# Designing a minibinder for the helix and strand face of a dehydratase

A good binding site usually offers one kind of chemistry. This one offers several at once. Along one helix, a greasy strip of valine and alanine runs into a cluster of acids and an arginine. Beside it lies an exposed strand whose backbone is free to pair with another strand, and around the edges sit histidines, a tyrosine and more arginines. A binder has to bury something oily in the middle while placing charge and hydrogen-bonding groups correctly at the rim.

The target is 4a-hydroxytetrahydrobiopterin dehydratase from Actinomycetes, possibly a single domain of it. The binder is an 85-residue minibinder.

Target sequence: MADELTPLTDPEIDERLKDLPGWSRAGDEITRTFSIRYHGGVALIVHVADIERLIGHHADIDLRRGSVRFGITTHDVGHKLTEADFDLARRIDGVAAAHGAV

Starting binder sequence: SSALLAALAEYRDDPSDPRIPIVHDGHGAGDSEEIARLVAELEAKLGEEEYERIMRRAPQALARANGAVTIDDLLEIARDVLARV

Predicted complex (target, then binder):
């Protein structure tokens, strides 16, 4: 529990990002934008939202014509990156692949 | 219905592609498989261009009025449109 919600150091963040091609760090947030047609983006977002509800951790989501952006940070620890953020990123990647998002 | 009211409000929508912030309300969207079927049925009945026009403009109008769109809002709009086609 403490390890999952404990803010990560910069080297720890860099290490986790090595395994998440497509995700990048912007300050205390990791983010990825997927290319997907609008109707697929709606379905992707709803699927991700079900997973987020089940695990209790949520991304900021932006829907646009042709893309969906996810941004992840842990608000409870002062908007810092934690293991929970990277767990959600890995889950989002799996859902996105299932929906044909790139 | 709320989707109809939102469609009327979007008549003066922004032709650019502004982001639509999506938020949770804690109640969840329900069965992801059911939602995928709903979206596919709408696209099949409307075609991709008409689906995009209707299903983008209503959420844009809600985002303008409320600052964000919930998952339930997206589903309500989709169901209302499907009931009319």
């Amino acid at each position: 529990m403490a390890d999952e919600l404990t803010p990560l150091t910069d080297p720890e963040i860099d290490e986790r990002l090595k395994d998440l091609p497509g995700w990048s760090r912007a300050g205390d947030e990791i983010t990825r934008t997927f290319s997907i047609r609008y109707h697929g983006g709606v379905a992707l977002i709803v699927h991700v939202a079900d997973i987020e509800r089940l695990i209790g951790h949520h991304a900021d989501i932006d829907l646009r014509r042709g893309s969906v952006r996810f941004g992840i940070t842990t608000h409870d620890v002062g908007h810092k990156l934690t293991e929970a953020d990277f767990d959600l990123a890995r889950r989002i990647d799996g859902v996105a692949a299932a929906h044909g998002a790139v | 219905s709320s989707a109809l009211l939102a469609a009327l409000a979007e008549y003066r929508d922004d032709p650019s592609d502004p982001r639509i912030p999506i938020v949770h309300d804690g109640h969840g969207a329900g069965d992801s498989e059911e939602i995928a079927r709903l979206v596919a049925e709408l696209e099949a009945k409307l075609g991709e261009e008409e689906y995009e026009r209707i299903m983008r403009r209503a959420p844009q109008a809600l985002a303008r009025a409320n600052g964000a769109v919930t998952i339930d809002d997206l589903l309500e709009i989709a169901r209302d449109v499907l009931a009319r086609v």

Every structure and every outcome here was computed; none of these proteins was made or tested, so whether any of them really binds is unknown. Each step changes the parent, meaning the best-predicted design so far. For the starting design, the model could not settle on a position against the target, so its contacts cannot be described.

## The loop and the second helix

The first step was G30A, in the loop leading into the binder's second helix. With the parent's placement unsettled, there were no reliable contacts to assign to Gly30. Introducing G30A into the binder was predicted to lower its affinity for the target, and the parent was kept. Ala30 had no trustworthy placement either, so the contacts offer no explanation.

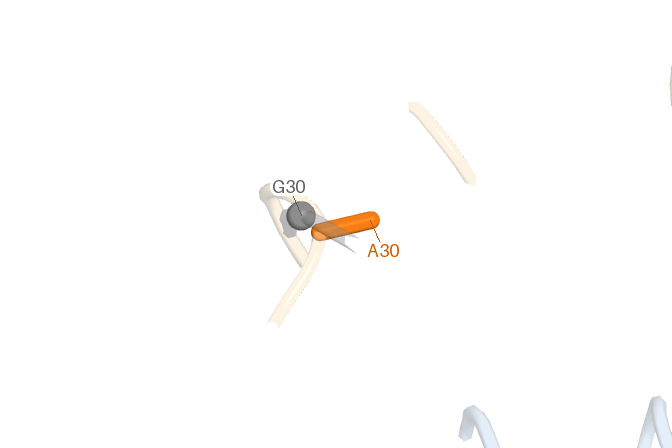
G30A, with the old side chain in gray, the new one in orange and the target in blue, though no target residue lies close enough to be drawn. Throughout, dashed lines are the polar contacts of just the one model drawn; a bond that most other predictions lack is treated as absent in the text.

The next step paired H24N, in the same loop, with I35F, on the second helix. Neither old residue had a dependable position to describe. Upon H24N/I35F, the complex with the target was predicted to form far more readily, and this became the new parent. A clear interface now appeared. The side chain of Asn24 hydrogen-bonded to the backbone of the target's Ala49 and to Glu52 and Arg53, and rested against Ala49, Arg53 and His58. Phe35 lay on the target's Val42, Ala43 and Val46. A large aromatic ring probably suits that greasy strip, but the mutations came together, so neither can claim the gain.

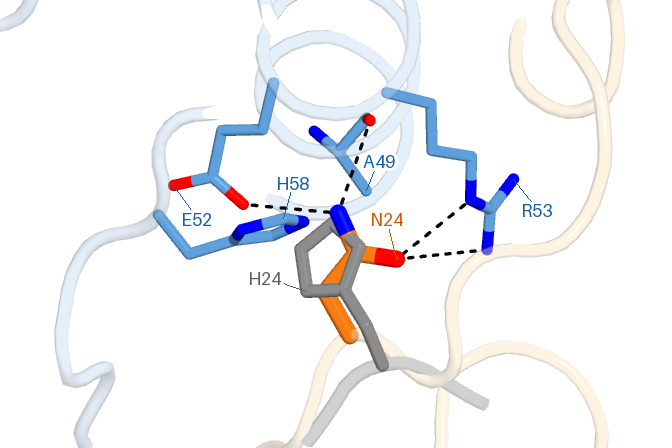
H24N beside the target's Ala49, Glu52, Arg53 and His58.

N24H/F35V then revisited both positions, restoring histidine at 24 and putting the smaller valine at 35. At stake were Asn24's hydrogen bonds and Phe35's packing on the valine strip. N24H/F35V in the binder: by prediction, a much poorer binder than the parent, which stayed in place. The confident placement was lost. Both changes remove something the parent used, and this step cannot say which loss mattered more.

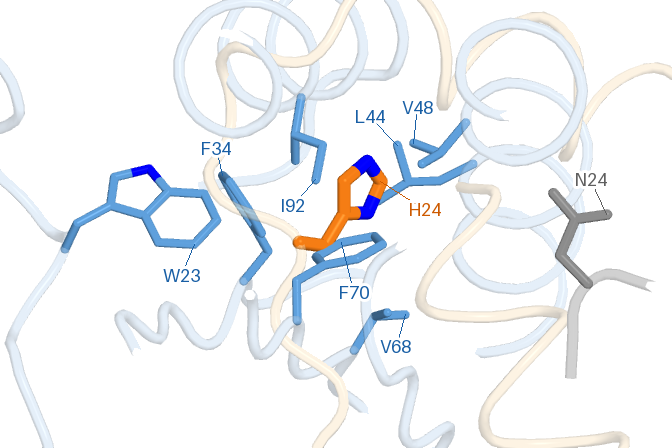
N24H, with the variant laid onto the earlier design's pose, near the target's Trp23, Phe34, Leu44, Val48, Val68, Phe70 and Ile92.

V39N moved further along the second helix, to a valine with no lasting contact with the target. Introducing V39N into the binder was predicted to lower its affinity for the target greatly, so the parent was unchanged. The placement again became uncertain. Lost target contacts cannot explain this; perhaps the oily Val39 supports the binder's own fold, where a polar asparagine would fit less well.

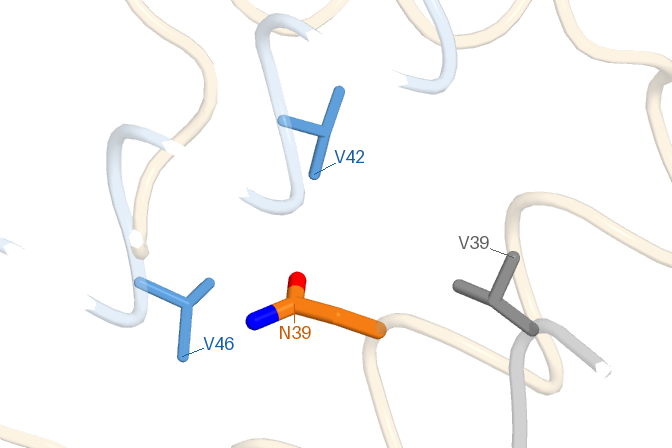
V39N, with the variant laid onto the earlier design's pose, near the target's Val42 and Val46.

## The third helix and the loop's glycines

Y11Q/E48Q came next. Tyr11, in a loop, had no stable contact with the target. Glu48, on the third helix, formed a salt bridge with the target's Arg37 and packed on His39. Upon Y11Q/E48Q, the complex with the target was predicted to form more readily, and both mutations were carried forward. Gln11 still made no lasting contact, and Gln48 only grazed His39. Meanwhile the binder's Glu52 took up a salt bridge with Arg37. One acid may serve that arginine well enough without a second close by, though this step alone cannot separate the two mutations.

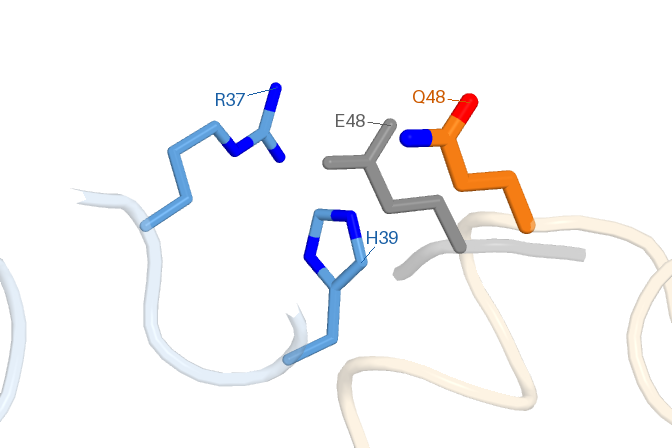
E48Q beside the target's Arg37 and His39.

H27Y returned to the loop, where the backbone of His27 hydrogen-bonded to the target's Arg53. H27Y in the binder: expected to be a far poorer binder than the parent, which was retained. Tyr27 did pack on the target's Ala49 and Asp50, and the binder's Ser32 gained contact with Asp50. But Asn24 lost its hydrogen bond and packing with Arg53, and Gly28 lost its backbone hydrogen bond to the same residue. The bulkier ring probably disturbed a loop that was already well placed.

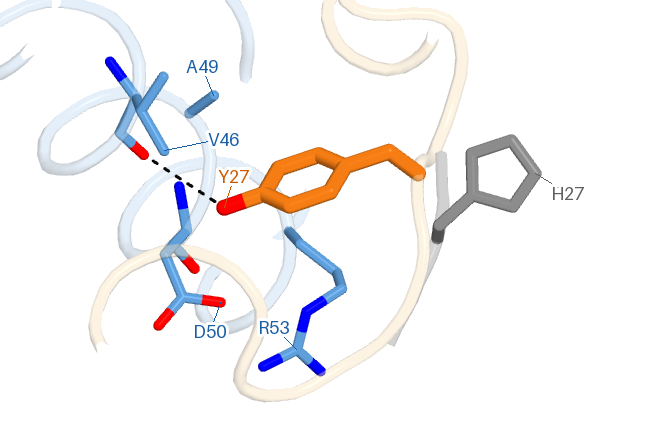
H27Y beside the target's Val46, Ala49, Asp50 and Arg53.

G28W/G30K placed large side chains on both nearby glycines. Gly28 gave a backbone hydrogen bond to Arg53, while Gly30 came only lightly near Asp50. Introducing G28W/G30K into the binder was predicted to lower its affinity for the target sharply, and the parent stood. No dependable placement remained. Size is the likely problem, since glycine occupies so little space, but the pair does not show which position was less forgiving.

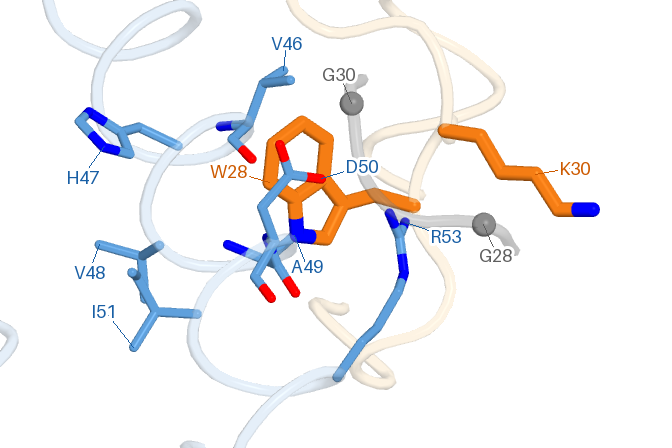
G28W/G30K, with the variant laid onto the earlier design's pose, near the target's Val46, His47, Val48, Ala49, Asp50, Ile51 and Arg53.

Q48E tested position 48 by itself, putting glutamate back where Gln48 had lightly touched His39. Upon Q48E, the complex with the target was predicted to form far less readily, so glutamine stayed. Glu48 regained its salt bridge with Arg37 and its packing on His39. In exchange, Glu52 lost its own salt bridge with Arg37, and Asn24 lost its packing on Arg53. This single change shows that, in this background, glutamine is favored at 48. A plausible reason is that a neutral side chain avoids crowding another negative charge beside Glu52.

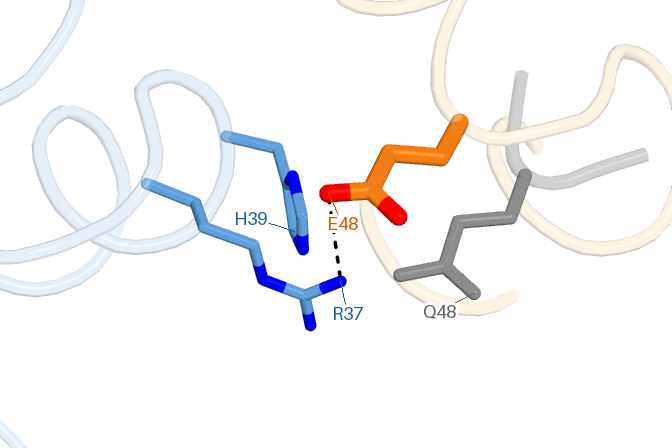
Q48E beside the target's Arg37 and His39.

## The oily strip, from the second helix to the fourth

N24F/F35G altered both main contact positions of the loop and second helix. Asn24 was hydrogen-bonding to the backbone of Ala49 and to Glu52 and Arg53; Phe35 was covering Val42, Ala43 and Val46. N24F/F35G in the binder: a far poorer binder than the parent, according to the prediction, and the parent remained. Neither new residue had a reliable position. Phenylalanine cannot make asparagine's side-chain hydrogen bonds, and glycine has no side chain to cover the strip, so either change could have contributed.

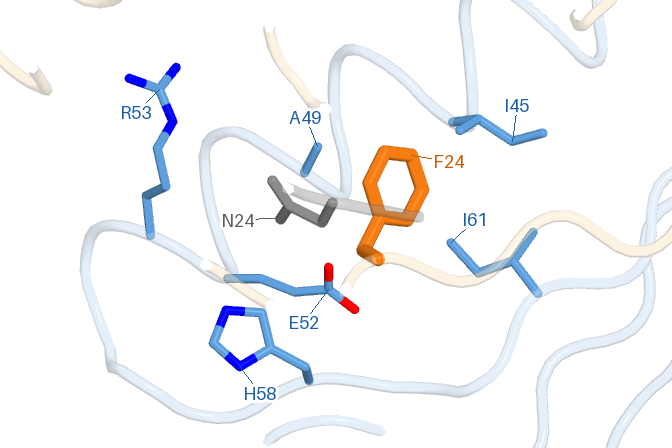
N24F near the target's Ile45, Ala49, Glu52, Arg53, His58 and Ile61.

A29D/L74P reached from the loop to the fourth helix. Ala29 lightly touched the target's Asp50 and Leu54, and Leu74 packed on Val42. Introducing A29D/L74P into the binder was predicted to lower its affinity for the target by a wide margin, and neither mutation was kept. The pose was no longer trustworthy. Proline often disrupts a helix, which makes L74P a reasonable suspect, but A29D also set a negative charge near Asp50, and the effects cannot be told apart.

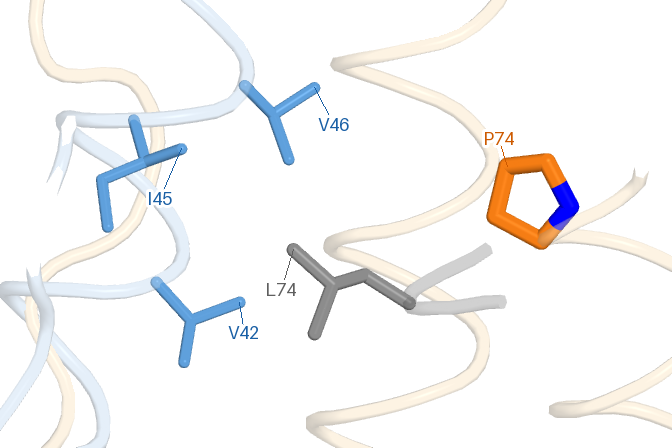
L74P, with the variant laid onto the earlier design's pose, near the target's Val42, Ile45 and Val46.

## Around Tyr38 and the exposed strand

P59I changed a proline on the third helix that had no stable target contact. Upon P59I, the complex with the target was predicted to form more readily, and isoleucine joined the parent. Ile59 packed on the target's Tyr38 and Leu63, while Gln48 gained packing on His39 and Leu74 gained packing on Val46. There were costs: Ile20 no longer packed on Leu63, Asn24 lost its packing on Arg53, and Ser32 lost a hydrogen bond to Asp50. The new oily contact probably outweighed them.

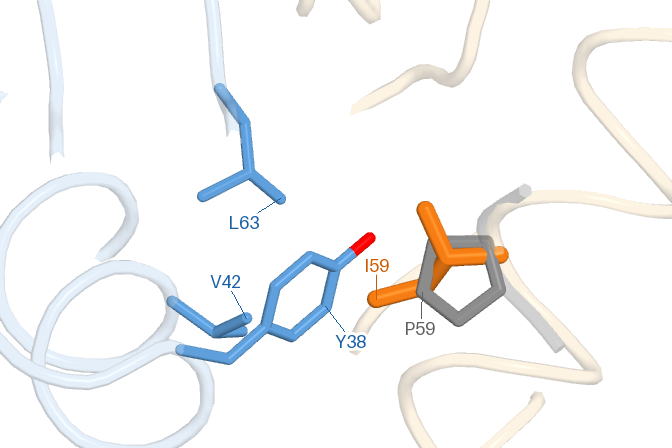
P59I beside the target's Tyr38, Val42 and Leu63.

P21R/F35V combined a strand position with the second helix. Pro21 just brushed the target's Ile61 and Asp62, and Phe35 still covered Val42, Ala43 and Val46. P21R/F35V in the binder: predicted to be a much poorer binder than the parent, which held its place. Arg21 did form a salt bridge with Asp62, but Val35 no longer reached Val42, and Gln48 lost its hydrogen bond to His39. The smaller side chain at 35 is a likely contributor, though Arg21 cannot be cleared.

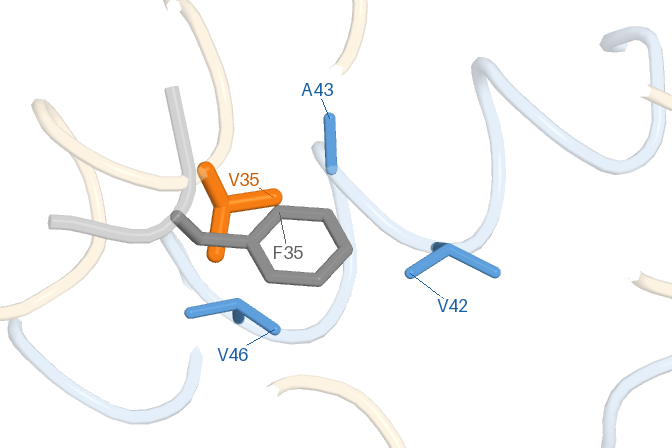
F35V beside the target's Val42, Ala43 and Val46.

G28Q tried a polar side chain on the glycine whose backbone hydrogen-bonded to Arg53. Introducing G28Q into the binder was predicted to keep its affinity for the target about the same, and the parent was not replaced. Gln28 lost that hydrogen bond and only skimmed Asp50 and Arg53, while Ser32 regained a hydrogen bond to Asp50. The gain may have offset the loss.

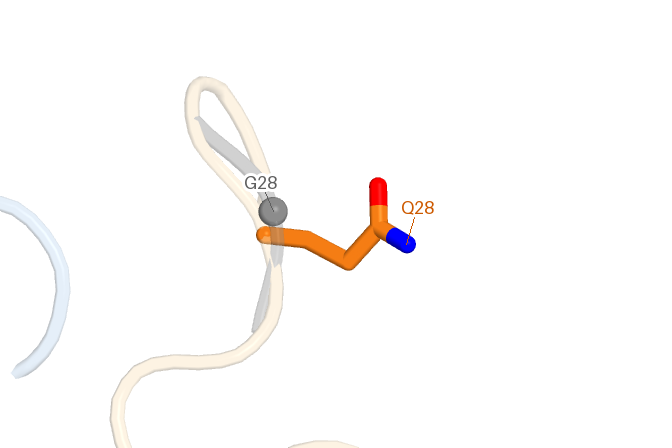
G28Q, with no target residue close enough to be drawn.

R56E reversed a charge on the third helix. Arg56 packed on the target's Tyr38 and Arg65, but its positive charge sat close to that of Arg65. Upon R56E, the complex with the target was predicted to form about as readily, and arginine stayed. Glu56 kept the packing on Tyr38 and formed a salt bridge with Arg65. On paper that looks like an improvement, and the contacts do not explain why none was predicted.

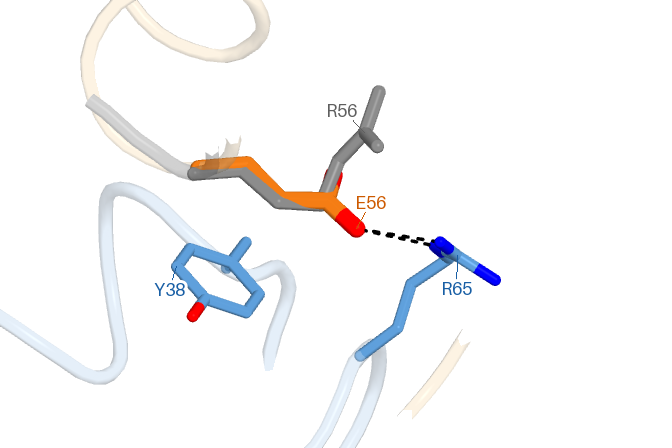
R56E beside the target's Tyr38 and Arg65.

P18L/F35L paired a loop residue that lightly touched the target's Leu63 and Arg64 with the familiar Phe35. P18L/F35L in the binder: likely on par with the parent by prediction, so neither mutation was adopted. Leu18 touched the same residues as before, and Leu35 still packed on Val42, Ala43 and Val46. Asp17 lost its contacts with Arg65, but Asn24 and Ile71 gained packing elsewhere. Leucine is probably large and oily enough to cover the strip.

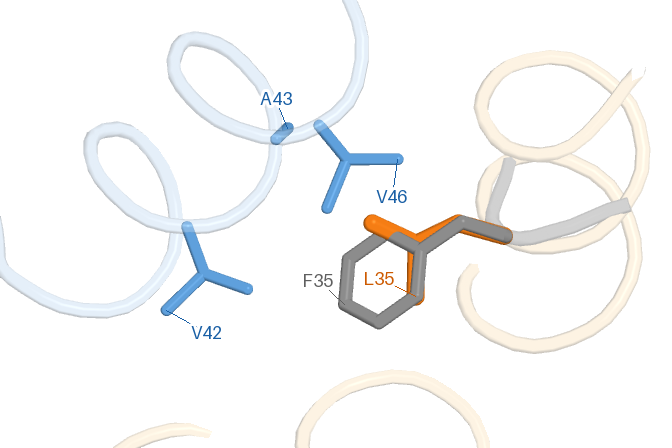
F35L beside the target's Val42, Ala43 and Val46.

I20Y/R56F changed the binder's strand and its third helix. Ile20 paired backbone to backbone with the target's Leu63, and Arg56 packed on Tyr38 and Arg65. Introducing I20Y/R56F into the binder was predicted to lower its affinity for the target severely, leaving the parent in place. Tyr20 kept the backbone pairing and Phe56 still packed on Tyr38, but the whole pose shifted. Asp17 lost its hydrogen bond to the backbone of Arg65, and Glu49 lost its salt bridge with Arg37. Added aromatic bulk may have forced the shift, but its source is unresolved.

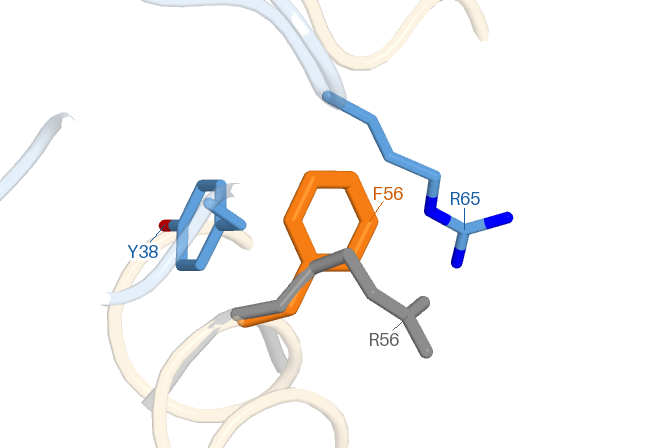
R56F beside the target's Tyr38 and Arg65.

D13Y/I59L touched a loop and the third helix. Asp13 formed a salt bridge with the target's Arg64, and Ile59 packed on Tyr38 and Leu63. Upon D13Y/I59L, the complex with the target was predicted to form less readily, and the parent was retained. Tyr13 had no lasting contact, Leu59 kept Tyr38 but not Leu63, and Glu52 lost its salt bridge with Arg37. Losing the negative charge at 13 is a likely part of the cause.

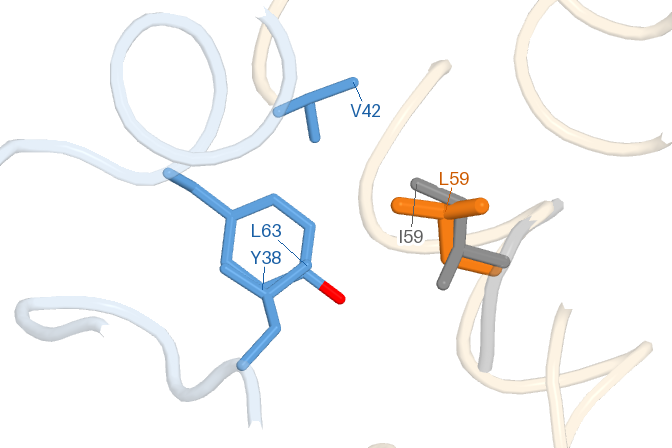
I59L beside the target's Tyr38, Val42 and Leu63.

The best design overall was therefore the parent set by P59I, which carries Y11Q, H24N, I35F, E48Q and P59I. It was predicted to be far better than the start, with a confident interface.

Final binder sequence: SSALLAALAEQRDDPSDPRIPIVNDGHGAGDSEEFARLVAELEAKLGQEEYERIMRRAIQALARANGAVTIDDLLEIARDVLARV

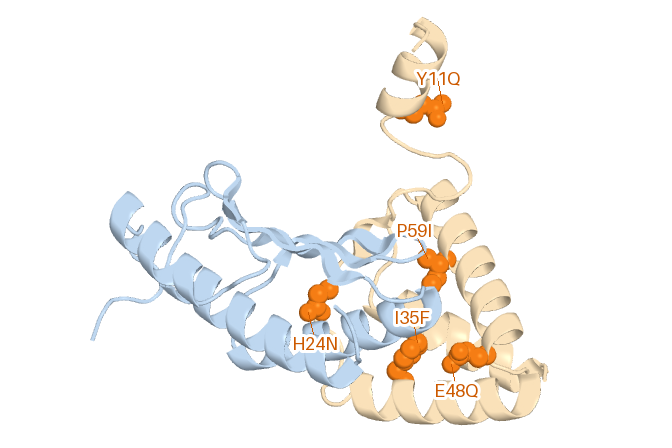
The whole final complex, with the target in pale blue, the binder in pale orange and the side chains that differ from the start as orange spheres.

## What this target wants from a binder

The predictions favor a large, oily side chain at binder position 35, over the target's Val42, Ala43 and Val46. Phenylalanine served well and leucine appeared to match it, while valine and glycine appeared only in designs that fared far worse, always alongside another mutation. Leu74 adds to the same patch, and Ile59 extends the oily contact to Tyr38 and Leu63.

At position 24, asparagine offers hydrogen bonds to the Ala49 backbone and Glu52. Histidine and phenylalanine looked poor there, but never in isolation from changes at 35. The neighboring loop favors restraint: tyrosine at 27 was costly, and while glutamine at 28 was tolerated, tryptophan there failed in company with lysine at 30.

Around the rim, charge needs to be placed rather than piled up. Acids at 13, 49 and 52 answer the target's arginines, Arg19 pairs with Asp62, and neutral glutamine is preferred over glutamate at 48. Position 56 accepts either charge. Along the exposed strand, Ile20 and Ile22 pair through their backbones, an arrangement worth preserving.

What to avoid is extra bulk in the snug loop, a shortened side chain over the valine strip, and a polar residue at 39, even though that position makes no lasting contact with the target.